Mutating a minibinder against thioredoxin

The binder covers a largely nonpolar patch of thioredoxin, made of a strand, the loop that follows it and a neighbouring helix, and reaches across to the helix near the target's C terminus. Along the strand and loop, backbone groups and a glutamine side chain offer hydrogen bonds. The binder has 81 residues and meets this surface with two helices.

Target sequence: MSSTVELTKENFDQTVTENEFVLIDFWASWCGPCRQFAPVYEKAAEENPDLVFGKIDTEAQPELAQAFGIQSIPTLMIVRDQVAVFAQPGALPEAALTDVIGQARKLDMDEVRKSVAEQQAQQGE

Starting binder sequence: SEEMRELVKEYMKAFIEYQYRSRRALRLLRRIRRRKRRSGGRNSDLFDLLERAVKDYMRSLRRRFRDFSNYFQEELQRLAQ

Co-folded model of the target and the binder:
Amino acid sequence: MSSTVELTKENFDQTVTENEFVLIDFWASWCGPCRQFAPVYEKAAEENPDLVFGKIDTEAQPELAQAFGIQSIPTLMIVRDQVAVFAQPGALPEAALTDVIGQARKLDMDEVRKSVAEQQAQQGE
Amino acid sequence: SEEMRELVKEYMKAFIEYQYRSRRALRLLRRIRRRKRRSGGRNSDLFDLLERAVKDYMRSLRRRFRDFSNYFQEELQRLAQ
């Protein structure tokens, strides 16, 4: 049973709207380091069933990769409450991914959401 | 590991600040471009200078964060061994 979900331009907005904590692995089949990172990512998905682990195939979804400014793969991104709180190019070792998830869980999202709301109000002028 | 946890915490703080500064700089750039269009050609050299300064700042932000991101990746690999 796959613990990860394929993200596309059709389901991306709904996924991050309906889930408060979404991880994203930007990858491609030709990418050796992506293939090495995939089992680390999938194990983390199994160990964290309360979180959504998404994958974006950058060959199939070039518009999504471009929208997030992806310049190299793999890239791990974390979206909490529709705010990108982490993005790092390069494969992460298992211990590092565990720590990244732990730190992302500890974020004070009330403060982050407040900051985002203030920025949106300024932009809406 | 405590060292790894502190590194991840610092990187996450830096990423959020980088995103914030990048968005503010882009809004400033858009404002300068709008004022240049409304000036009817007056002070064109001044508006061009301001635009270049904001673009240079944005480039510097991107470069500094890329350097930190590379450092972060190297340190993660070292600490994971």

The binder's first helix lays Met4, Val8, Tyr11, Met12, Phe15 and Ile16 across the patch, with several of them gathered around target Phe86. Its second helix, from Ser69 to Ala80, follows the strand into the loop around target Pro93.

All structures and outcomes here come from computational prediction, not from measurement. Each step mutates the incumbent, the best binder so far, and its mutations are carried forward only if the variant ranks higher.

Step 1. M12I ranks far lower than the starting design, which remains the incumbent. Met12, on the binder's first helix, reaches among target Phe86, Gln103, Ala104 and Leu107. With isoleucine there, the binder cannot be placed reliably, so there are no new contacts to inspect. A plausible reading is that a shorter side chain, branched close to the backbone, fits this recess poorly.

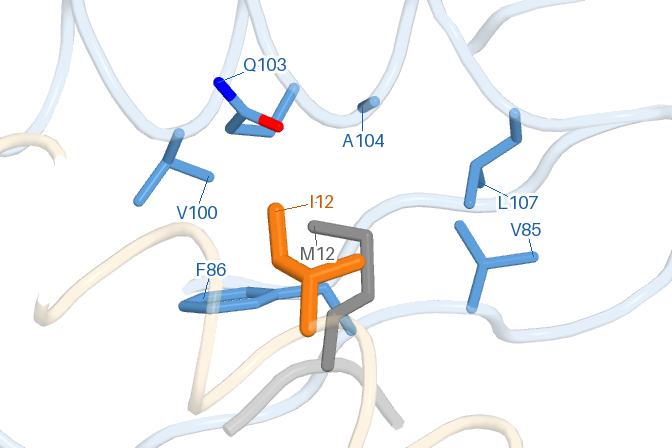
M12I among target Phe86, Gln103, Ala104 and Leu107, with the old side chain in gray, the new one in orange and target residues in blue. Each close-up shows one of several predicted models, with close polar atoms joined by dashes; a bond that most other predictions lack is treated as absent in the text.

Step 2. Together, R5I and F72L rank far lower and are discarded. Binder Arg5, on the first helix, only grazes target Asp99 and Gln103, whereas Phe72, on the second, rests against target Phe86 and Gln88. The variant has no dependable modelled position. Loss of the aromatic ring seems the likelier cause, but this step alone cannot separate the mutations.

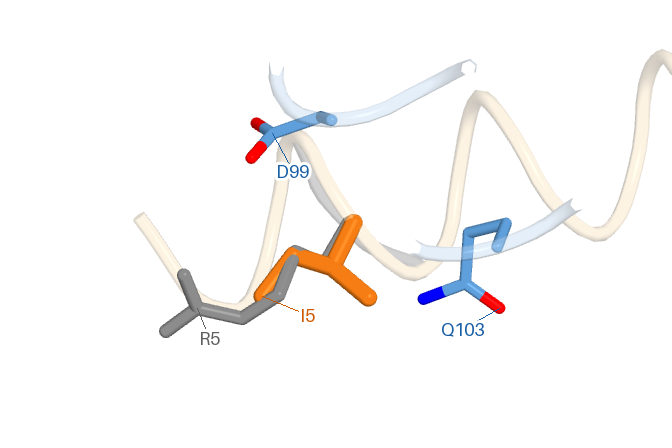
R5I beside target Asp99 and Gln103, with the variant overlaid on the earlier design's pose.

Step 3. The pair M4Y and M12A ranks far lower, leaving the incumbent in place. Binder Met4 lies against Ala95, Ala96 and Asp99 of the target helix, and Met12 occupies the recess beside target Phe86. After the mutations, the predicted arrangement is uncertain. Alanine may leave a cavity, tyrosine may crowd the helix, or both may contribute.

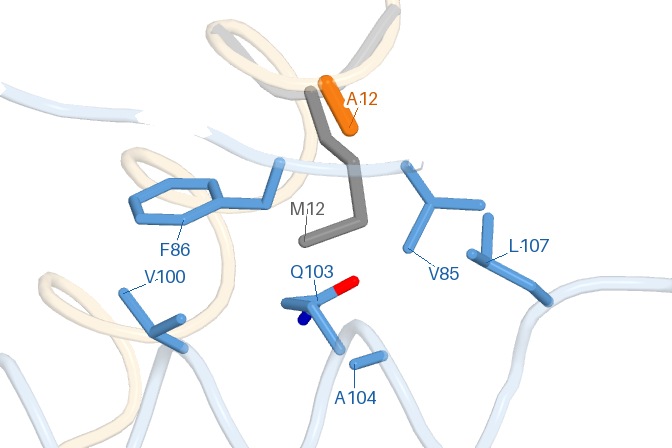
M12A near target Phe86, Gln103, Ala104 and Leu107, with the variant overlaid on the earlier design's pose.

Step 4. Y20L ranks higher and gives a new incumbent. On the binder's first helix, Tyr20 leans on target Gln119; leucine instead meets Ser115 and Val116, about a turn earlier on the same target helix. Elsewhere, binder Arg27 gains contact with target Gln123, while binder Gln77 loses its hydrogen bond to the backbone of target Ala91. The gain probably comes from seating a compact aliphatic side chain against the nonpolar valine.

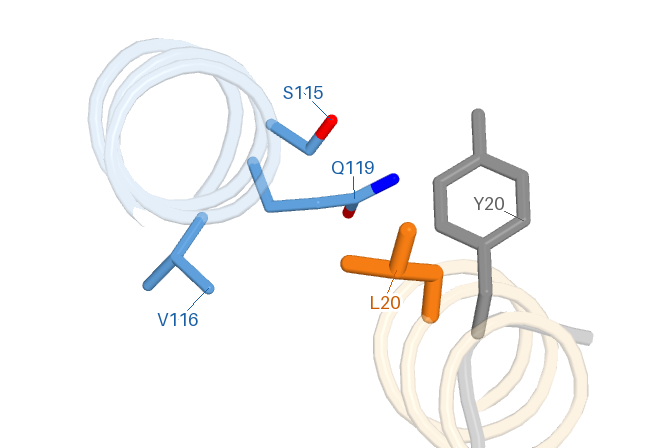
Y20L beside target Ser115, Val116 and Gln119.

Step 5. With S69Q the design ranks lower, so serine stays. Ser69, on the binder's second helix, hydrogen bonds to target Gln88 through both its side chain and its backbone. Glutamine keeps the backbone bond but directs its side chain to the backbone of target Ala87. Binder Gln73 gains a hydrogen bond to target Gln88, and binder Leu20 a contact with target Gln119. These additions apparently do not replace the close fit of the small hydroxyl group.

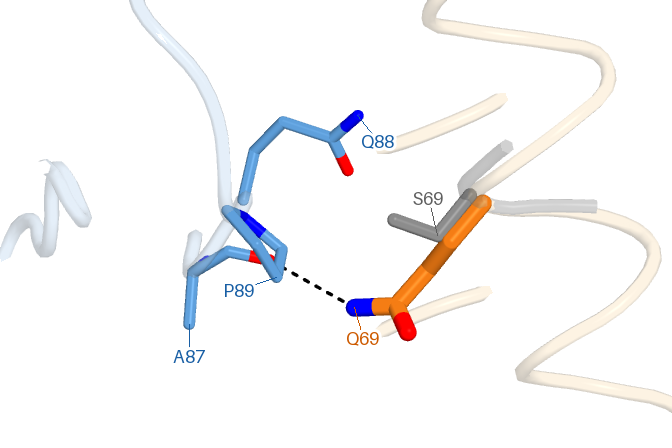
S69Q beside target Ala87, Gln88 and Pro89.

Step 6. L76A ranks higher and joins Y20L in the incumbent. Leu76, on the binder's second helix, presses against target Ala96, whereas alanine only brushes Pro93 and Ala96. Binder Gln73 now meets target Gly90, and Gln77 takes over from it the hydrogen bond to the backbone of target Ala91. Binder Arg27 loses a hydrogen bond to target Gln119. Removing bulk may let the second helix settle more comfortably along the target loop.

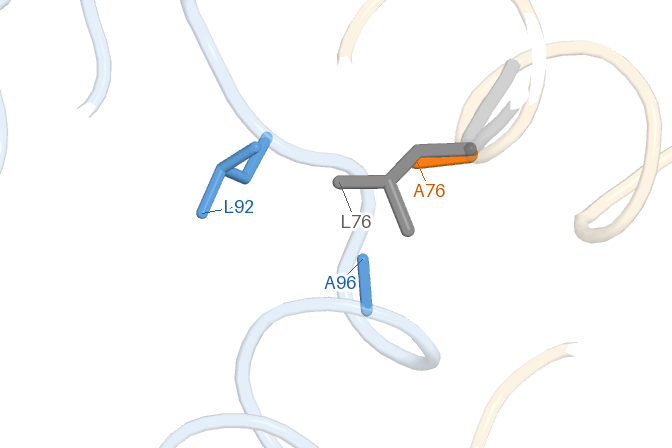
L76A beside target Leu92 and Ala96.

Step 7. The F72E variant ranks far lower and is dropped. The binder loses the ring that lies against target Phe86 and Gln88, and no trustworthy arrangement of the complex emerges. Glutamate offers much less nonpolar surface, and its carboxylate is costly to remove from water. Either property could make it unsuitable beside the target's aromatic ring.

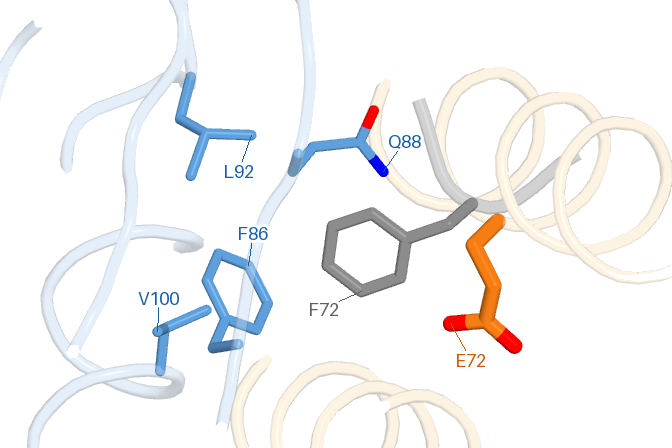
F72E near target Phe86, Gln88, Leu92 and Val100, with the variant overlaid on the earlier design's pose.

Step 8. M12F ranks about level with the incumbent, which keeps methionine. Phenylalanine preserves the contacts with target Phe86, Val100, Gln103, Ala104 and Leu107 and adds Val85. In exchange, binder Ile16 loses touch with target Val85, and binder Phe72 with target Phe86. Set beside step 1, this suggests that the recess accepts a hydrophobic side chain with enough reach, although extra bulk comes at the expense of its neighbours.

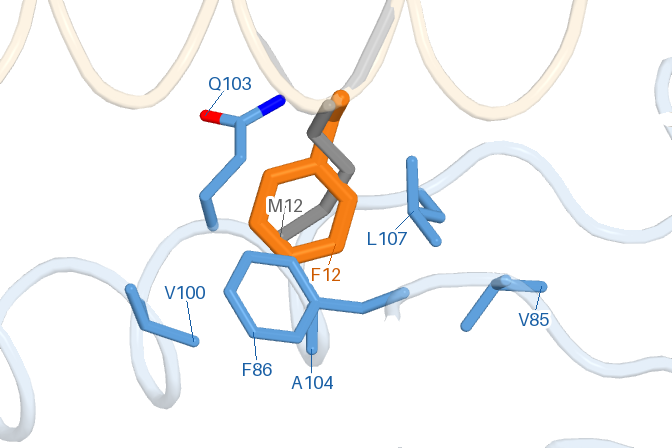
M12F among target Val85, Phe86, Val100, Gln103, Ala104 and Leu107.

Step 9. On its own, F72L ranks far lower, and the incumbent stands. Without the ring against target Phe86 and Gln88, the binder's placement becomes uncertain. Leucine is hydrophobic and uncharged, so charge cannot explain every failure at this position; the size and flat face of phenylalanine appear to matter. This mutation could also account for step 2, though the effect of R5I remains unknown.

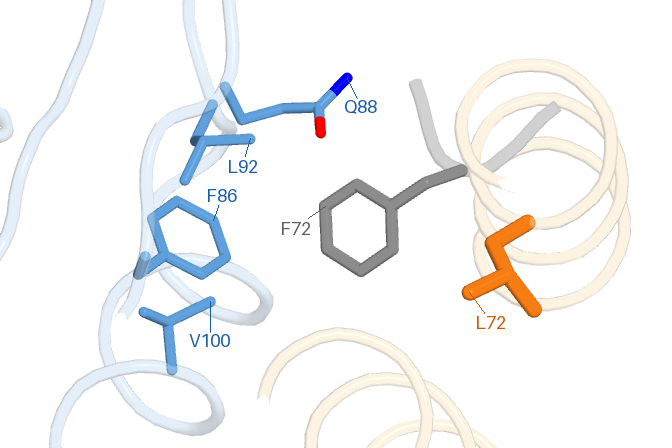
F72L near target Phe86, Gln88, Leu92 and Val100.

Step 10. Combining R23G with R27N ranks the design higher, and both mutations enter the incumbent. On the binder's first helix, Arg23 scarcely reaches target Gln119, and Arg27 lies against target Gln123. Afterwards, the backbone of Gly23 hydrogen bonds to Gln119, while Asn27 bonds to the backbone of that same target residue and keeps the Gln123 contact. Shorter residues may let these polar groups meet, but neither mutation can be credited separately.

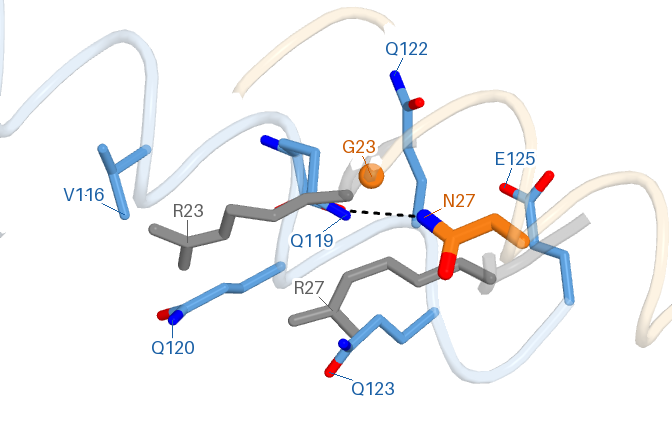
R23G and R27N near target Val116, Gln119, Gln122 and Gln123.

Step 11. A76M ranks far lower, so alanine is retained. Where binder Ala76 only skims target Pro93 and Ala96, methionine makes fuller contact with Leu92 and Ala96. However, binder Met4 parts from target Ala95, and binder Gln73 from target Gly90. In agreement with step 6, a large side chain here seems to act as a wedge, making contacts of its own while disturbing those around it.

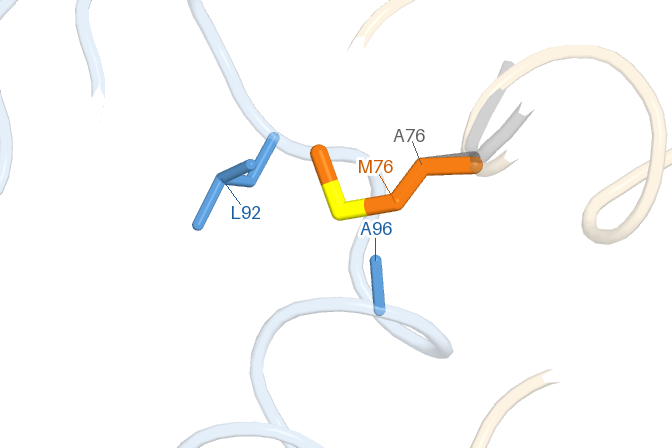
A76M beside target Leu92 and Ala96.

Step 12. S44R leaves the ranking essentially unchanged and is not adopted. Position 44 lies on the binder's second helix, away from the interface, and neither serine nor arginine makes a consistent contact with the target. The added length and charge presumably end up in solvent.

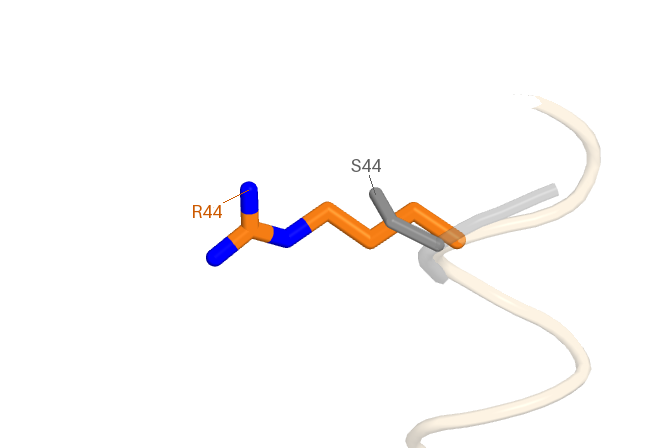
S44R, with no target residue near enough to be drawn.

Step 13. With Y11E the design ranks far lower, and the incumbent keeps tyrosine. Tyr11, on the binder's first helix, does two jobs: it lies against target Phe86 and Gln88, and it hydrogen bonds to the backbone of target Ala87. Glutamate retains only the Phe86 contact, and binder Ser69 also loses its side-chain bond to Gln88. The tyrosine therefore appears to support a small network along the target strand.

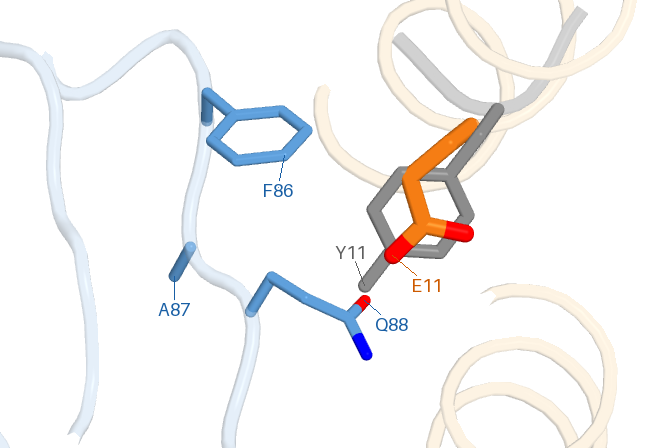
Y11E beside target Phe86, Ala87 and Gln88.

Step 14. R24Y ranks about the same as the incumbent and is set aside. Arg24, on the binder's first helix, touches target Gln119; tyrosine keeps that contact and extends to target Gln122. Extra contact with a flexible polar side chain at the edge of the interface seems to be worth little.

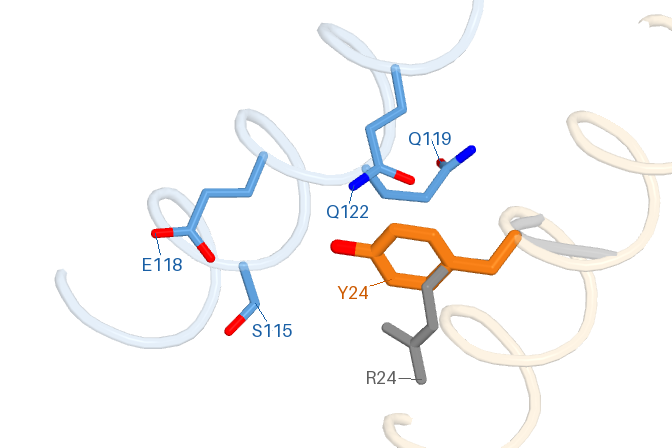
R24Y near target Ser115, Glu118, Gln119 and Gln122.

Step 15. The F15L variant ranks lower and is not kept. Phe15, on the binder's first helix, spans the target strand from Ala84 to Ala87, while leucine no longer reaches Ala87. The start of the helix also rearranges: binder Met4 and Val8 lose contact with target Ala95 and Asp99, respectively. Target Asp99 instead forms a hydrogen bond with the backbone of binder Ser1 and a salt bridge with binder Arg5, which also meets target Gln103. These peripheral gains apparently fail to offset the reduced packing.

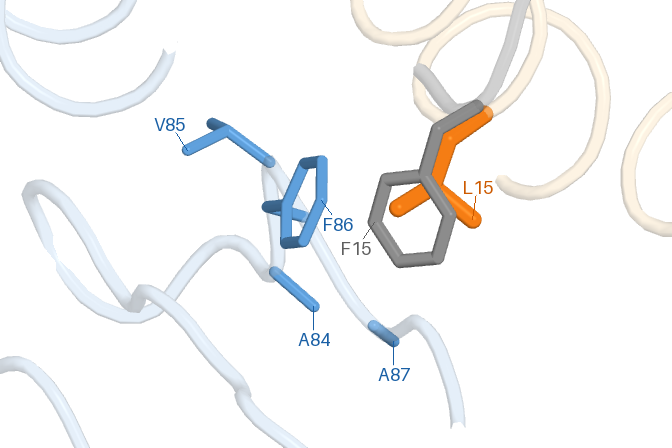
F15L along target Ala84, Val85, Phe86 and Ala87.

Step 16. M4L makes no appreciable difference to the ranking, so methionine remains. Near the start of the binder's first helix, both side chains lie against target Ala95, Ala96 and Asp99. This site seems to accept either of two similarly sized nonpolar residues.

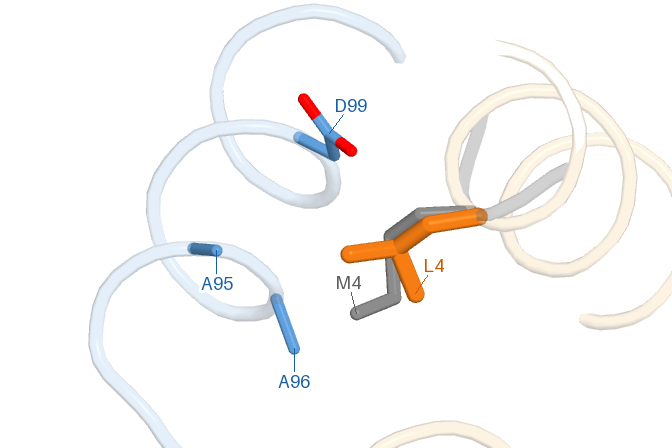
M4L beside target Ala95, Ala96 and Asp99.

Step 17. F72L, now made in the incumbent carrying Gly23 and Asn27, ranks far lower and is rejected. Replacing the binder ring that meets target Phe86 and Gln88 once more leaves the complex without a reliable predicted arrangement. The hydrogen bonds gained at target Gln119 do not seem to reduce the dependence on this aromatic contact.

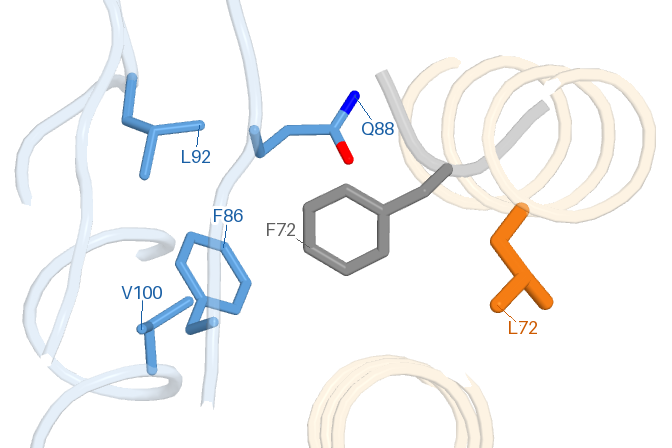
F72L near target Phe86, Gln88, Leu92 and Val100.

Step 18. S69K ranks far lower, and the incumbent is unchanged. Lysine keeps the binder's backbone hydrogen bond to target Gln88 but loses the one made by the serine hydroxyl. Binder Gln73 also loses its bond to the backbone of target Pro89, and the start of the first helix trades contacts just as in step 15. Together with S69Q, this suggests that a long side chain cannot reproduce serine's short link to the strand.

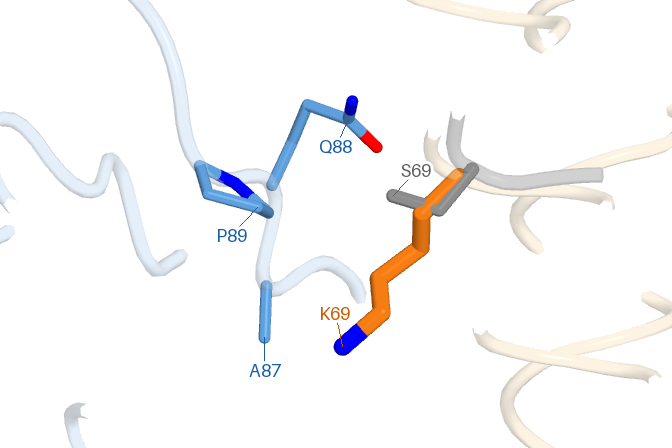
S69K beside target Ala87, Gln88 and Pro89.

The best design overall is the incumbent established in step 10, which carries Y20L, R23G, R27N and L76A. It ranks far higher than the starting design, and its interface is predicted with confidence.

Final binder sequence: SEEMRELVKEYMKAFIEYQLRSGRALNLLRRIRRRKRRSGGRNSDLFDLLERAVKDYMRSLRRRFRDFSNYFQEEAQRLAQ

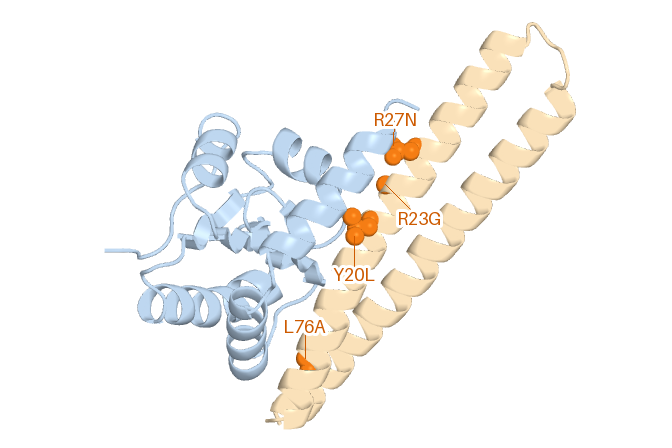
The whole final complex, with the target in pale blue, the binder in pale orange and side chains that differ from the start as orange spheres.

Against this target, the predictions favor a binder with an aromatic and hydrophobic core around target Phe86. Binder Tyr11 supplies both a ring and a hydrogen bond to the strand's backbone, while Phe15 and Phe72 provide broad faces that leucine does not match, most markedly at position 72. Glutamate is to be avoided at positions 11 and 72. Position 12 calls for a hydrophobic side chain with reach, methionine or phenylalanine rather than isoleucine, and position 4 accepts methionine or leucine.

On either side of Phe72, the predictions favor small binder residues: serine at 69, to hydrogen bond with target Gln88, and alanine at 76, which appears to leave Gln73 and Gln77 well placed to bond with the backbone of the target loop. The longer side chains tried at both positions rank lower, even when they add contacts.

Facing the target's C-terminal helix, the favored binder has leucine at 20, against target Ser115 and Val116, and the combination of Gly23 and Asn27, which hydrogen bond to target Gln119. A ring at binder position 24 or a charge at distant position 44 brings no clear predicted benefit.